User: The target is a DUF3106 domain-containing protein from Stenotrophomonas, possibly just one domain of it.

Target sequence: SPAQREALLAPLRDRWNGADPAQRQRMLSHGQRWQSMSPEERDKARRGLRRFEHMSPEQREQARALFGQMRDLSPTQRDAMRERWSQMTADERREWVRDNPPPAKPR

Starting binder, a 91-residue minibinder: MDEEQNPVVLMISPGDSDDPAILGLFFIPMKLLQADILLKKGKKEETRKLIKEIKKILKELKSELSPEERKKYKKYLKKIEEVLKEMEEEI

In silico complex, binder last:
Amino acid sequence: SPAQREALLAPLRDRWNGADPAQRQRMLSHGQRWQSMSPEERDKARRGLRRFEHMSPEQREQARALFGQMRDLSPTQRDAMRERWSQMTADERREWVRDNPPPAKPR
Amino acid sequence: MDEEQNPVVLMISPGDSDDPAILGLFFIPMKLLQADILLKKGKKEETRKLIKEIKKILKELKSELSPEERKKYKKYLKKIEEVLKEMEEEI
């Protein structure tokens, strides 16, 4: 119905109408991100999310710490970090996270 | 709240998700908004083309959703399909 259409669209329209040009560009780029991904890229992202969802709270904290350290690394450095992480025991990972805690809040 | 089941409300902050399902569910209403604007301007052929494109996107997205995700977003997906039908009838 027209009311259902309005209820679906109004929140997005209101955000768009209130946005400046830079905000609108960010909305467009986020909206287009799905289309820019291949089916294979989407599947890979879904596999990564499923792994994260099955982690314990401790494992999620470790992942956040690791991801925080890798954020500013080159692709080669990230691969080296992932390999190092894969070789660590649970106790070694706990010690590493203690020394490299996840960010308290985004910068 | 009924808005808890509305992915558009959840996706108003799209920079917080890398989940392809959430990204796709956000992409469709962005395209619908464009279609609504074209329809109101009387751009009939452009509207038909965009609706056809949205239907392709919706079909692809639905094929990629898990059974759990399809159940979770069932009402939202049905609403999208109903809106597309209404827009086609207005052309």
């Amino acid at each position: 119905s027209p009311a259902q259409r309005e209820a679906l669209l109004a929140p997005l329209r209101d955000r768009w109408n209130g946005a400046d040009p830079a905000q609108r560009q960010r909305m467009l780029s986020h909206g287009q991100r799905w289309q820019s991904m291949s089916p294979e890229e989407r599947d890979k992202a879904r596999r990564g999310l499923r792994r994260f969802e099955h982690m314990s709270p401790e494992q999620r904290e470790q992942a956040r710490a690791l991801f925080g350290q890798m954020r500013d690394l080159s692709p080669t450095q990230r691969d080296a970090m992932r390999e190092r992480w894969s070789q660590m025991t649970a106790d070694e990972r706990r010690e590493w996270v203690r020394d490299n805690p996840p960010p308290a809040k985004p910068r | 709240m009924d808005e808890e089941q509305n992915p558009v409300v959840l996706m108003i902050s799209p920079g917080d998700s890398d989940d392809p399902a959430i990204l796709g569910l956000f992409f469709i209403p962005m395209k619908l908004l464009q279609a609504d604007i074209l329809l109101k301007k009387g751009k009939k052929e452009e509207t038909r083309k965009l609706i056809k494109e949205i239907k392709k996107i919706l079909k692809e997205l639905k094929s990629e959703l898990s059974p759990e995700e399809r159940k979770k977003y069932k009402k939202y997906l049905k609403k999208i399909e109903e809106v597309l039908k209404e827009m086609e009838e207005e052309i």

How does this design sit on the target?

Advisor: Nothing here is measured in a lab: the structures are predicted, and each effect is judged by how a model rates the interface.

The binder's second helix supplies a row of nonpolar side chains, P20, L23, F26, F27, M30 and L33, which lie across a target surface that includes L12, M27, H30 and W34. Its third helix also reaches target W34, and its fourth covers target L8 and R5. Around them, acidic binder residues pair with target arginines: D18 with R33, E60 and E64 with R42, E69 with R46, and D36 and E90 with R5. All mutations are in the binder, and each variant is compared with the current lead, initially this design.

User: What happens with G24A, L61W and E69K? G24 and L61 only graze target W34, while E69 forms a salt bridge with target R46.

Advisor: This variant is expected to be a weaker binder. The model cannot place it reliably, so there are no new contacts to read. Lysine may repel R46, or the larger side chains may crowd W34.

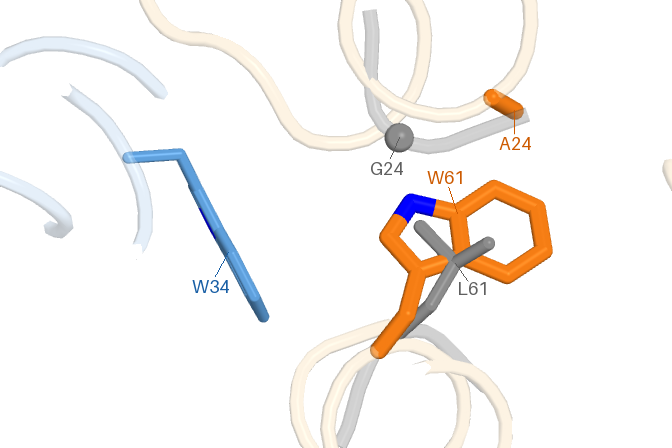
L61W and G24A beside target W34, with old side chains gray, new ones orange and target residues blue. Here and below, any dashes link polar atoms that lie close in one sampled model; some don't hold up in repeat predictions, and the text doesn't count them.

User: And M11H with M87S? M11 brushes target R15, and M87 rests against target R5.

Advisor: A much weaker binder is expected, with no dependable binding position. Both mutations replace a greasy side chain with a polar one, which might disturb the binder's own packing as well as its contact with R5.

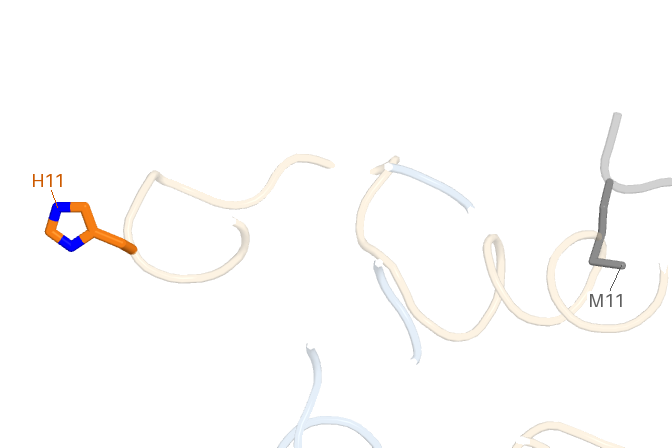
M11H, laid onto the earlier design's pose, with no target residue close enough to draw.

User: How about S13N and D18N? Both are in a loop, S13 just reaching target R15 and D18 salt-bridged to target R33.

Advisor: The pair is expected to make a stronger binder and becomes the current lead. N18 hydrogen-bonds to R33, binder S17 gains a backbone hydrogen bond to the same arginine, and N13 has no lasting contact. The loop may sit better with neutral hydrogen bonds, though neither mutation can be credited alone.

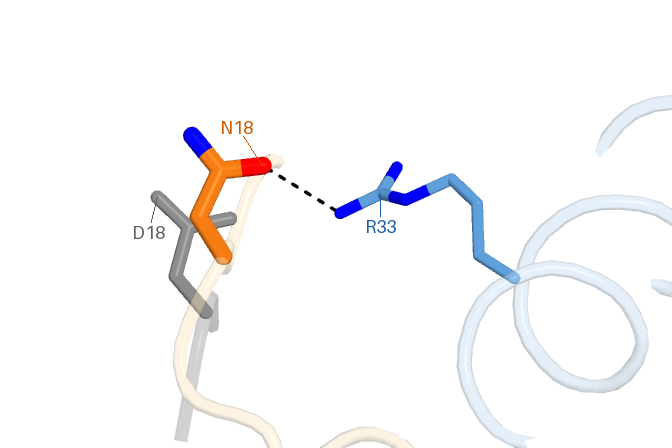
D18N beside target R33.

User: What about A21V and F27Y in the second helix? A21 skims target R46, and F27 lies against target G31, W34 and Q35.

Advisor: Again the expectation is a stronger binder, so both carry forward. V21 now leans on R46, and Y27 keeps the same neighbors as phenylalanine. Valine probably covers more of the arginine's hydrocarbon stem, while tyrosine brings a hydroxyl toward the polar Q35. Either could contribute.

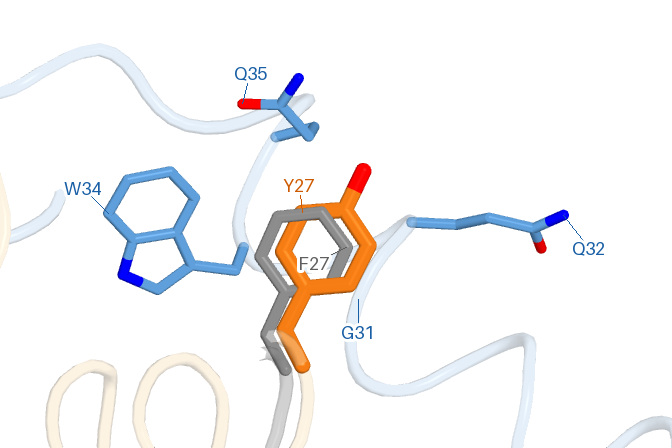
F27Y among target G31, Q32, W34 and Q35.

User: Suppose we take E60R and E64K. Both glutamates pair with target R42, and E60 also touches target W34.

Advisor: That is expected to be a far weaker binder, and no trustworthy complex emerges. Two positive side chains now stand where two negative ones met R42, so repulsion is the likely cause.

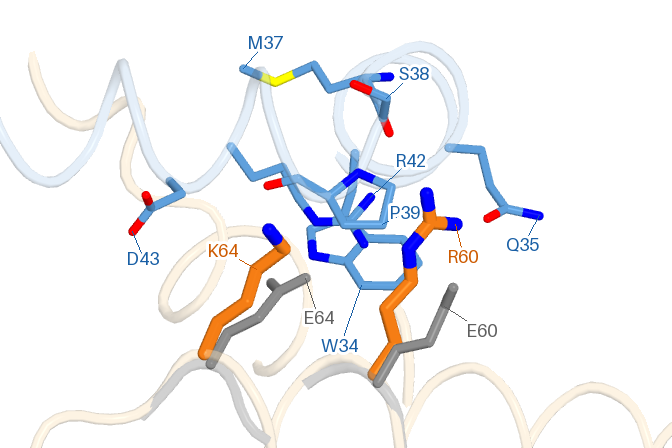
E64K and E60R, laid onto the earlier design's pose, near target W34, P39 and R42.

User: What do P14E and S66F do? P14 sits against target H30, and S66 is only just in reach of target R46.

Advisor: They are expected to give a weaker binder. F66 gains contact with target R46 and R50, but E14 loses H30, and binder N18 and P20 lose their hydrogen bonds to target R33 and W34. Removing a rigid proline may loosen that loop, or the new ring may unseat it.

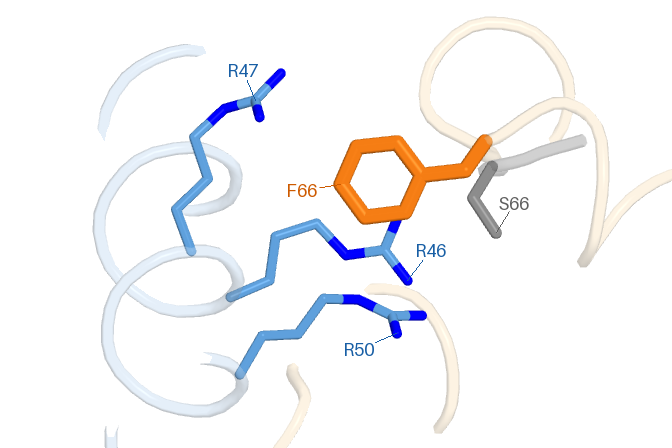
S66F near target R46, R47 and R50.

User: And L32F, E60G and E64K? L32 grazes target L8 and L9, and the glutamates are the partners of target R42.

Advisor: The prediction is a much weaker binder whose placement is uncertain. Both salt bridges to R42 are again removed, with lysine introduced nearby. Glycine may also destabilize the third helix, and L32F's share is unknown.

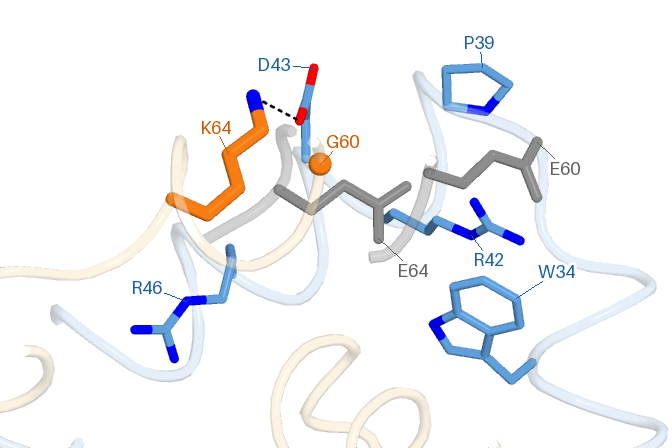
E64K and E60G near target W34, R42 and R46.

User: How do V8Q, P29V and E82D fare? V8 has no lasting target contact, P29 touches target L12, and E82 brushes target Q4.

Advisor: This variant is expected to be a stronger binder and takes over as the current lead. Q8 lightly meets target L8 and P11, V29 stays on L12, and D82 still brushes Q4. Binder F26, Y27 and Y76 gain contacts, while P20 and I80 lose some. Replacing a mid-helix proline restores a backbone NH and might steady the second helix, but that mutation isn't isolated.

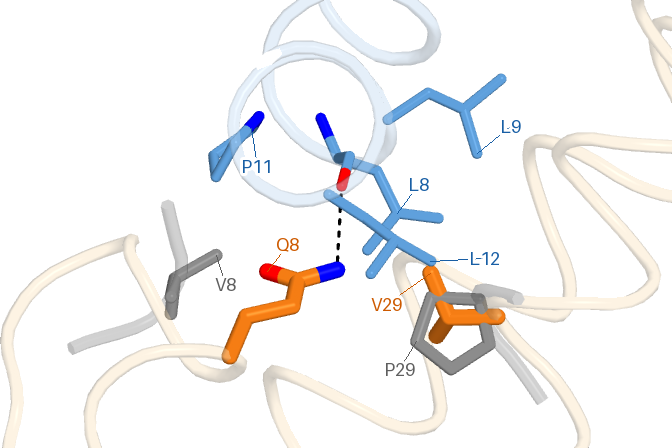
P29V and V8Q near target L8, L9, P11 and L12.

User: What of Q8V, Y27L and V29A? Q8 skims target L8 and P11, and V29 touches target L12. Y27 lies along target G31, Q32, W34 and Q35, hydrogen-bonding to Q35.

Advisor: Predicted binding is about the same, and the current lead stays. V8 loses contact, A29 only grazes target L9 and L12, and L27 still covers G31, W34 and Q35 without the hydrogen bond. The tyrosine's ring and hydroxyl therefore seem dispensable.

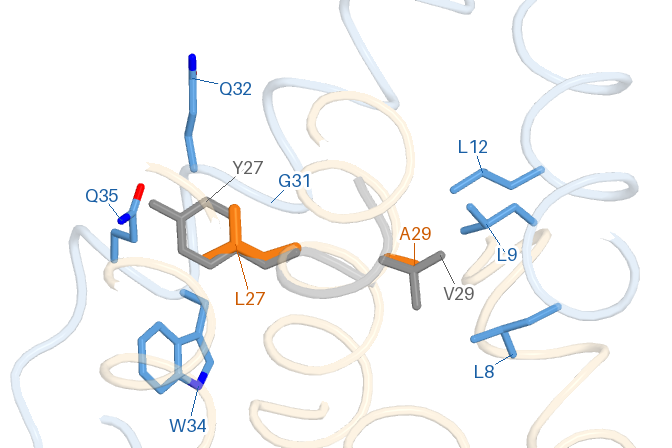
Y27L and V29A with target L9, L12, G31, W34 and Q35.

User: Consider N18L, D19V and E69D. N18 hydrogen-bonds to target R33, D19 touches target L49, and E69 pairs with target R46.

Advisor: Here a weaker binder is expected, and it sits differently on the target. V19 keeps L49, but L18 gives up R33 and merely brushes L49, and D69 has no stable partner. Leucine's side chain cannot hydrogen-bond, and aspartate may be too short to reach R46.

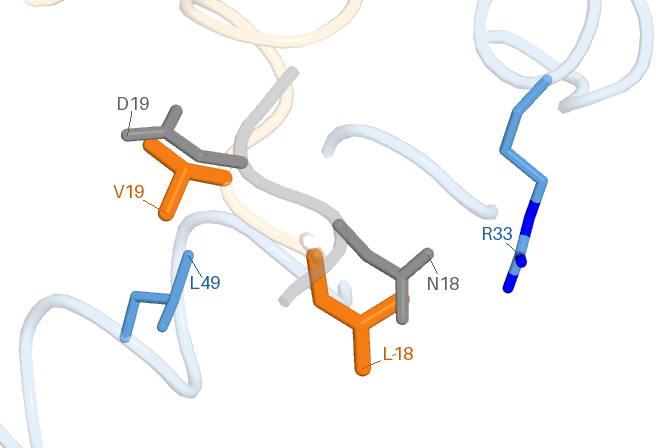
N18L and D19V near target R33 and L49.

User: And P7I, Q34K and K79L? P7 and Q34 make no consistent target contact, and K79 now just grazes target L8.

Advisor: Together they are expected to yield a stronger binder, which becomes the current lead. I7 and K34 stay off the target, while L79 settles against target Q4 and L8. Binder N13 gains a hydrogen bond to target R15, and binder D19 a salt bridge to target R50, though it also nears the like-charged target E53. Leucine plausibly suits the nonpolar L8 better than lysine, but the other mutations could help through the fold.

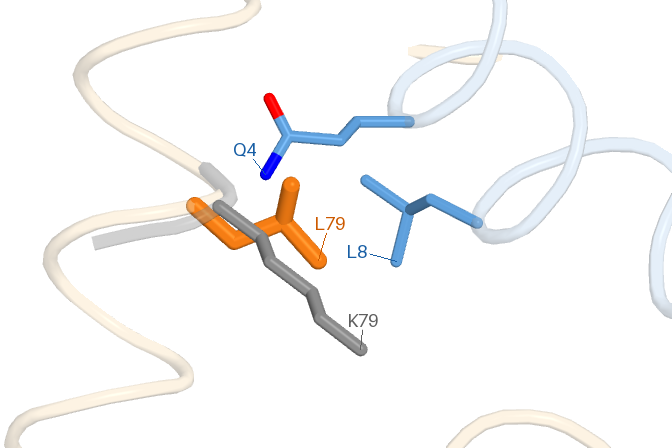
K79L beside target Q4 and L8.

User: What about L33W, E64L and S66R? L33 contacts target L9, L12 and R13. E64 has a salt bridge to target R42 and a backbone hydrogen bond to target R46, which S66 skims.

Advisor: The variant is expected to be neither a stronger nor a weaker binder, so it isn't kept. W33 lies against target R13 and W16, L64 against R42 and R46, and R66 beside the like-charged target R50. Binder D19 switches its salt bridge from R50 to R46. E64's charge appears replaceable here, perhaps because E60 remains, although gains and losses may be cancelling.

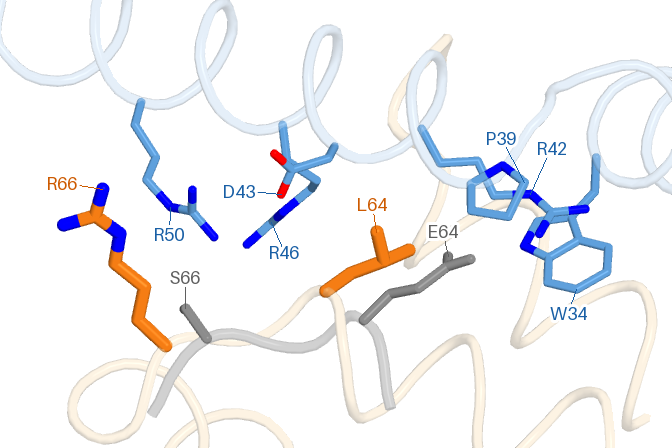
E64L and S66R near target R42, R46 and R50.

User: How about P20L, Y27L and E64Q? P20 nestles against target R42, A45 and R46, its backbone hydrogen-bonded to target W34. Y27 meets target G31, W34 and Q35, and E64 pairs with R42.

Advisor: This one is expected to be a far weaker binder. L20 keeps the hydrogen bond but trades A45 for target M37. L27 loses its hydrogen bond to Q35, and Q64 hydrogen-bonds to R42 and the backbone of target P39. Binder N13 also lets go of target R15. Since Y27L and an uncharged position 64 are tolerated in other variants, P20L is the main suspect.

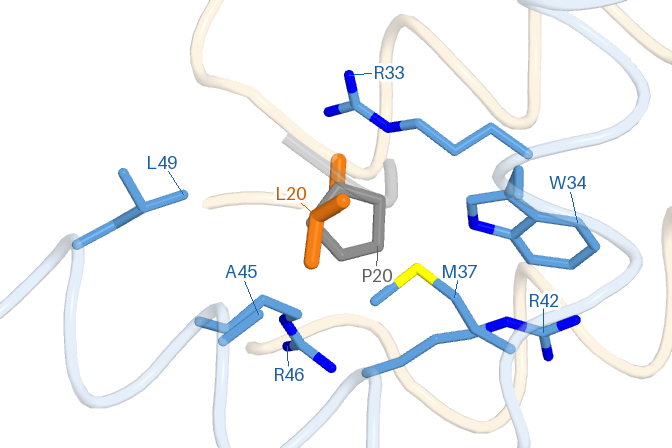
P20L among target W34, M37, R42, A45 and R46.

User: And P20S, Y27R and E64F, at the same positions around target W34, Q35 and R42?

Advisor: A much weaker binder is the expectation here too. S20 touches W34 and R42 but loses target A45, R46 and the hydrogen bond to W34. R27 hydrogen-bonds to target G31 and Q35 while leaving W34, and F64 rests on target R42, D43 and R46. Proline's compact ring may fit this spot especially well, though uncovering W34 at position 27 could also cost.

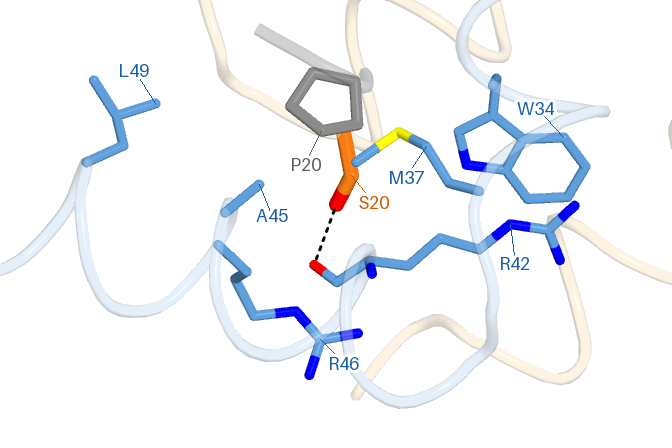
P20S among target W34, R42, A45 and R46.

User: What comes of D19N and E86I? D19 touches target L49 and pairs with target R50, close to target E53. E86 lies by target S1 and P2 and pairs with target R5.

Advisor: They are expected to make a far weaker binder. N19 keeps only L49, I86 touches target S1, Q4 and R5, and binder N13 loses target R15. Salt bridges vanish at both ends of the interface, which probably outweighs any relief from repulsion by E53.

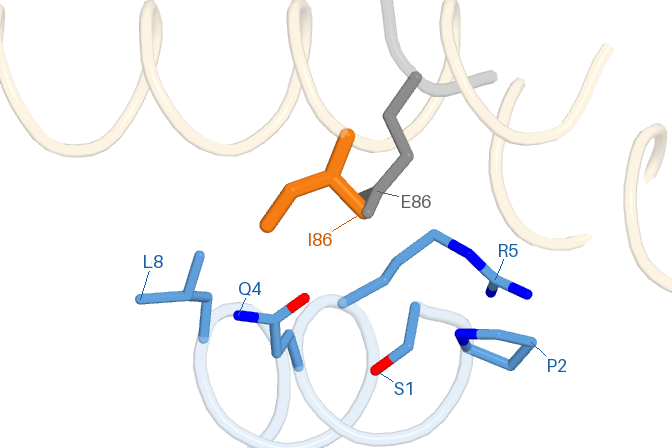
E86I near target S1, P2, Q4 and R5.

User: And M30L with E90M? Binder M30 sits against target L12, W16 and M27, and E90 forms a salt bridge with target R5.

Advisor: Expect a weaker binder. L30 keeps L12 and M27 but exchanges W16 for target L28, and M90 hardly reaches R5. Binder D19 also loses its bridge to target R50. Branched leucine may fit less well than flexible methionine, or the missing charge may be responsible.

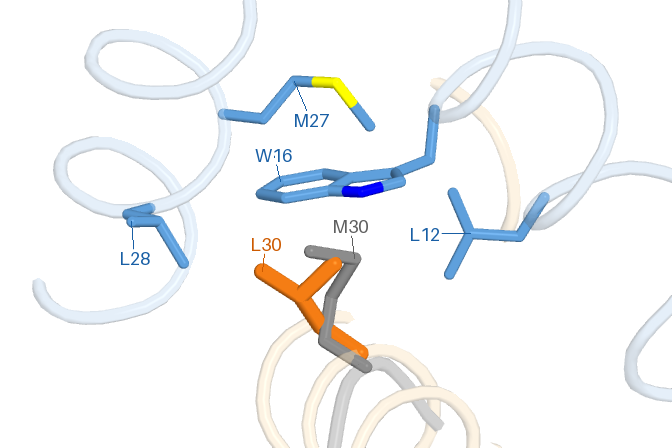
M30L among target L12, W16, M27 and L28.

User: What happens with F26P and I57V? F26 contacts target L12, M27 and H30, and I57 touches target W34.

Advisor: The result is expected to be a much weaker binder. V57 still meets W34, whereas P26 retains only a glancing contact with L12. F26P is the likelier cause, since it removes a large central side chain and puts proline inside a helix.

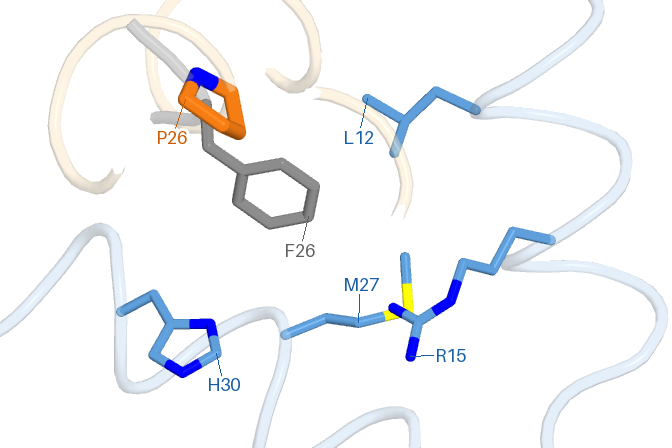
F26P near target L12, R15, M27 and H30.

User: How about N13H, Y27L and V29A? N13 hydrogen-bonds to target R15, Y27 lies on target G31, W34 and Q35, and V29 touches target L8 and L12.

Advisor: Expected binding is essentially unchanged, and the current lead stands. H13 preserves the hydrogen bond, L27 covers the same residues without bonding to Q35, and A29 lightly touches target L9 and L12. Histidine seems able to stand in for asparagine, and the other two mutations again appear tolerated.

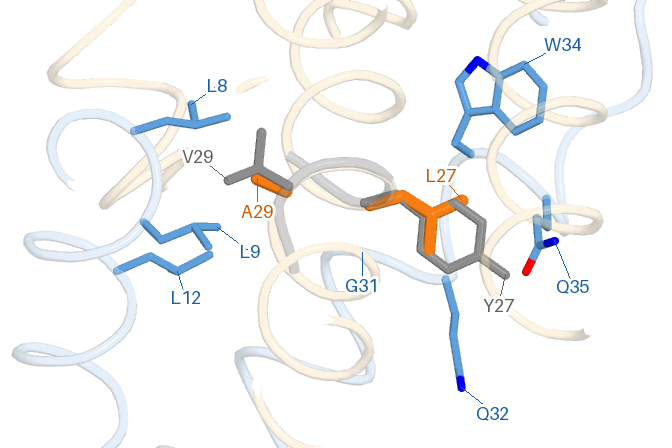
Y27L and V29A near target L12, G31, W34 and Q35.

User: And N13W, P20Y and V83E? N13 bonds to target R15, P20 sits among target W34, R42, A45 and R46, and V83 touches target R5.

Advisor: A far weaker binder is expected, and the model finds no convincing way to seat it. Tyrosine may be too bulky for the proline's niche, but W13 or the new charge at 83 could also be to blame.

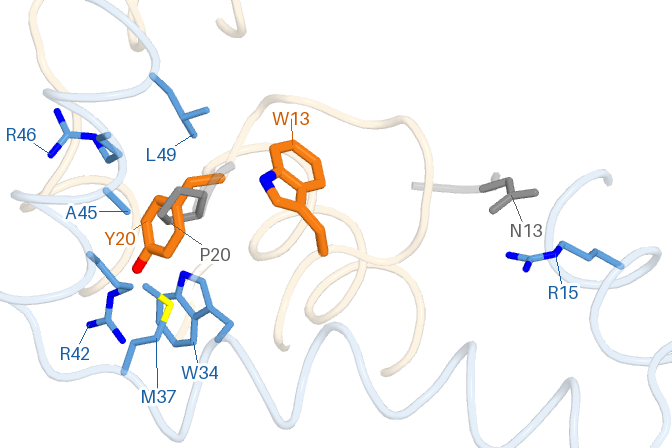
P20Y and N13W, laid onto the earlier design's pose, near target R15, W34, R42 and R46.

User: Which design comes out best overall?

Advisor: The current lead, carrying P7I, V8Q, S13N, D18N, A21V, F27Y, P29V, Q34K, K79L and E82D. It is expected to be a far stronger binder than the start, and its interface is predicted with confidence.

Final sequence: MDEEQNIQVLMINPGDSNDPVILGLFYIVMKLLKADILLKKGKKEETRKLIKEIKKILKELKSELSPEERKKYKKYLKLIEDVLKEMEEEI

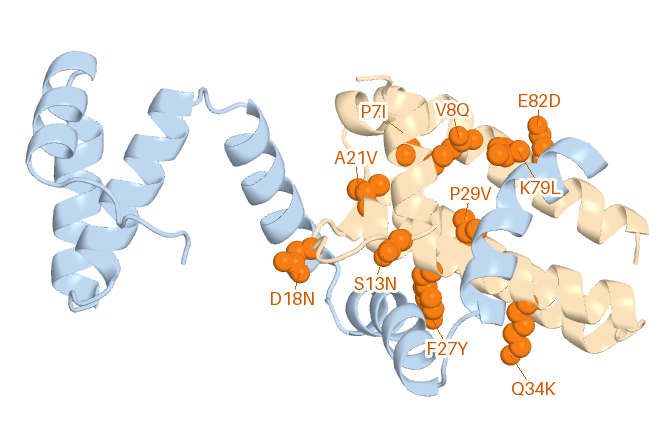
The whole final complex, with the target pale blue, the binder pale orange and side chains that differ from the start as orange spheres.

User: So what does this target want from a binder?

Advisor: The predictions favor a nonpolar helical face bordered by acidic residues. Binder F26, M30 and L33 cover the patch around target L12, while P20, L23, Y27 and I57 surround target W34. Position 27 accepts tyrosine or leucine, and position 29 valine or alanine. The favored design also has V21 on target R46, L79 on target L8, and a polar residue at 13, asparagine or histidine, for target R15.

At the edges, the predictions favor binder D19 and E69 facing target R46 and R50, E60 facing target R42, and D36, E86 and E90 facing target R5. Position 64 can be glutamate or, in at least one combination, leucine.

They argue against replacing P20, putting proline at 26, reversing the charges at 60, 64 or 69, and stripping the acids from 19, 86 or 90. Because the mutations come in groups, each single-position preference remains an inference.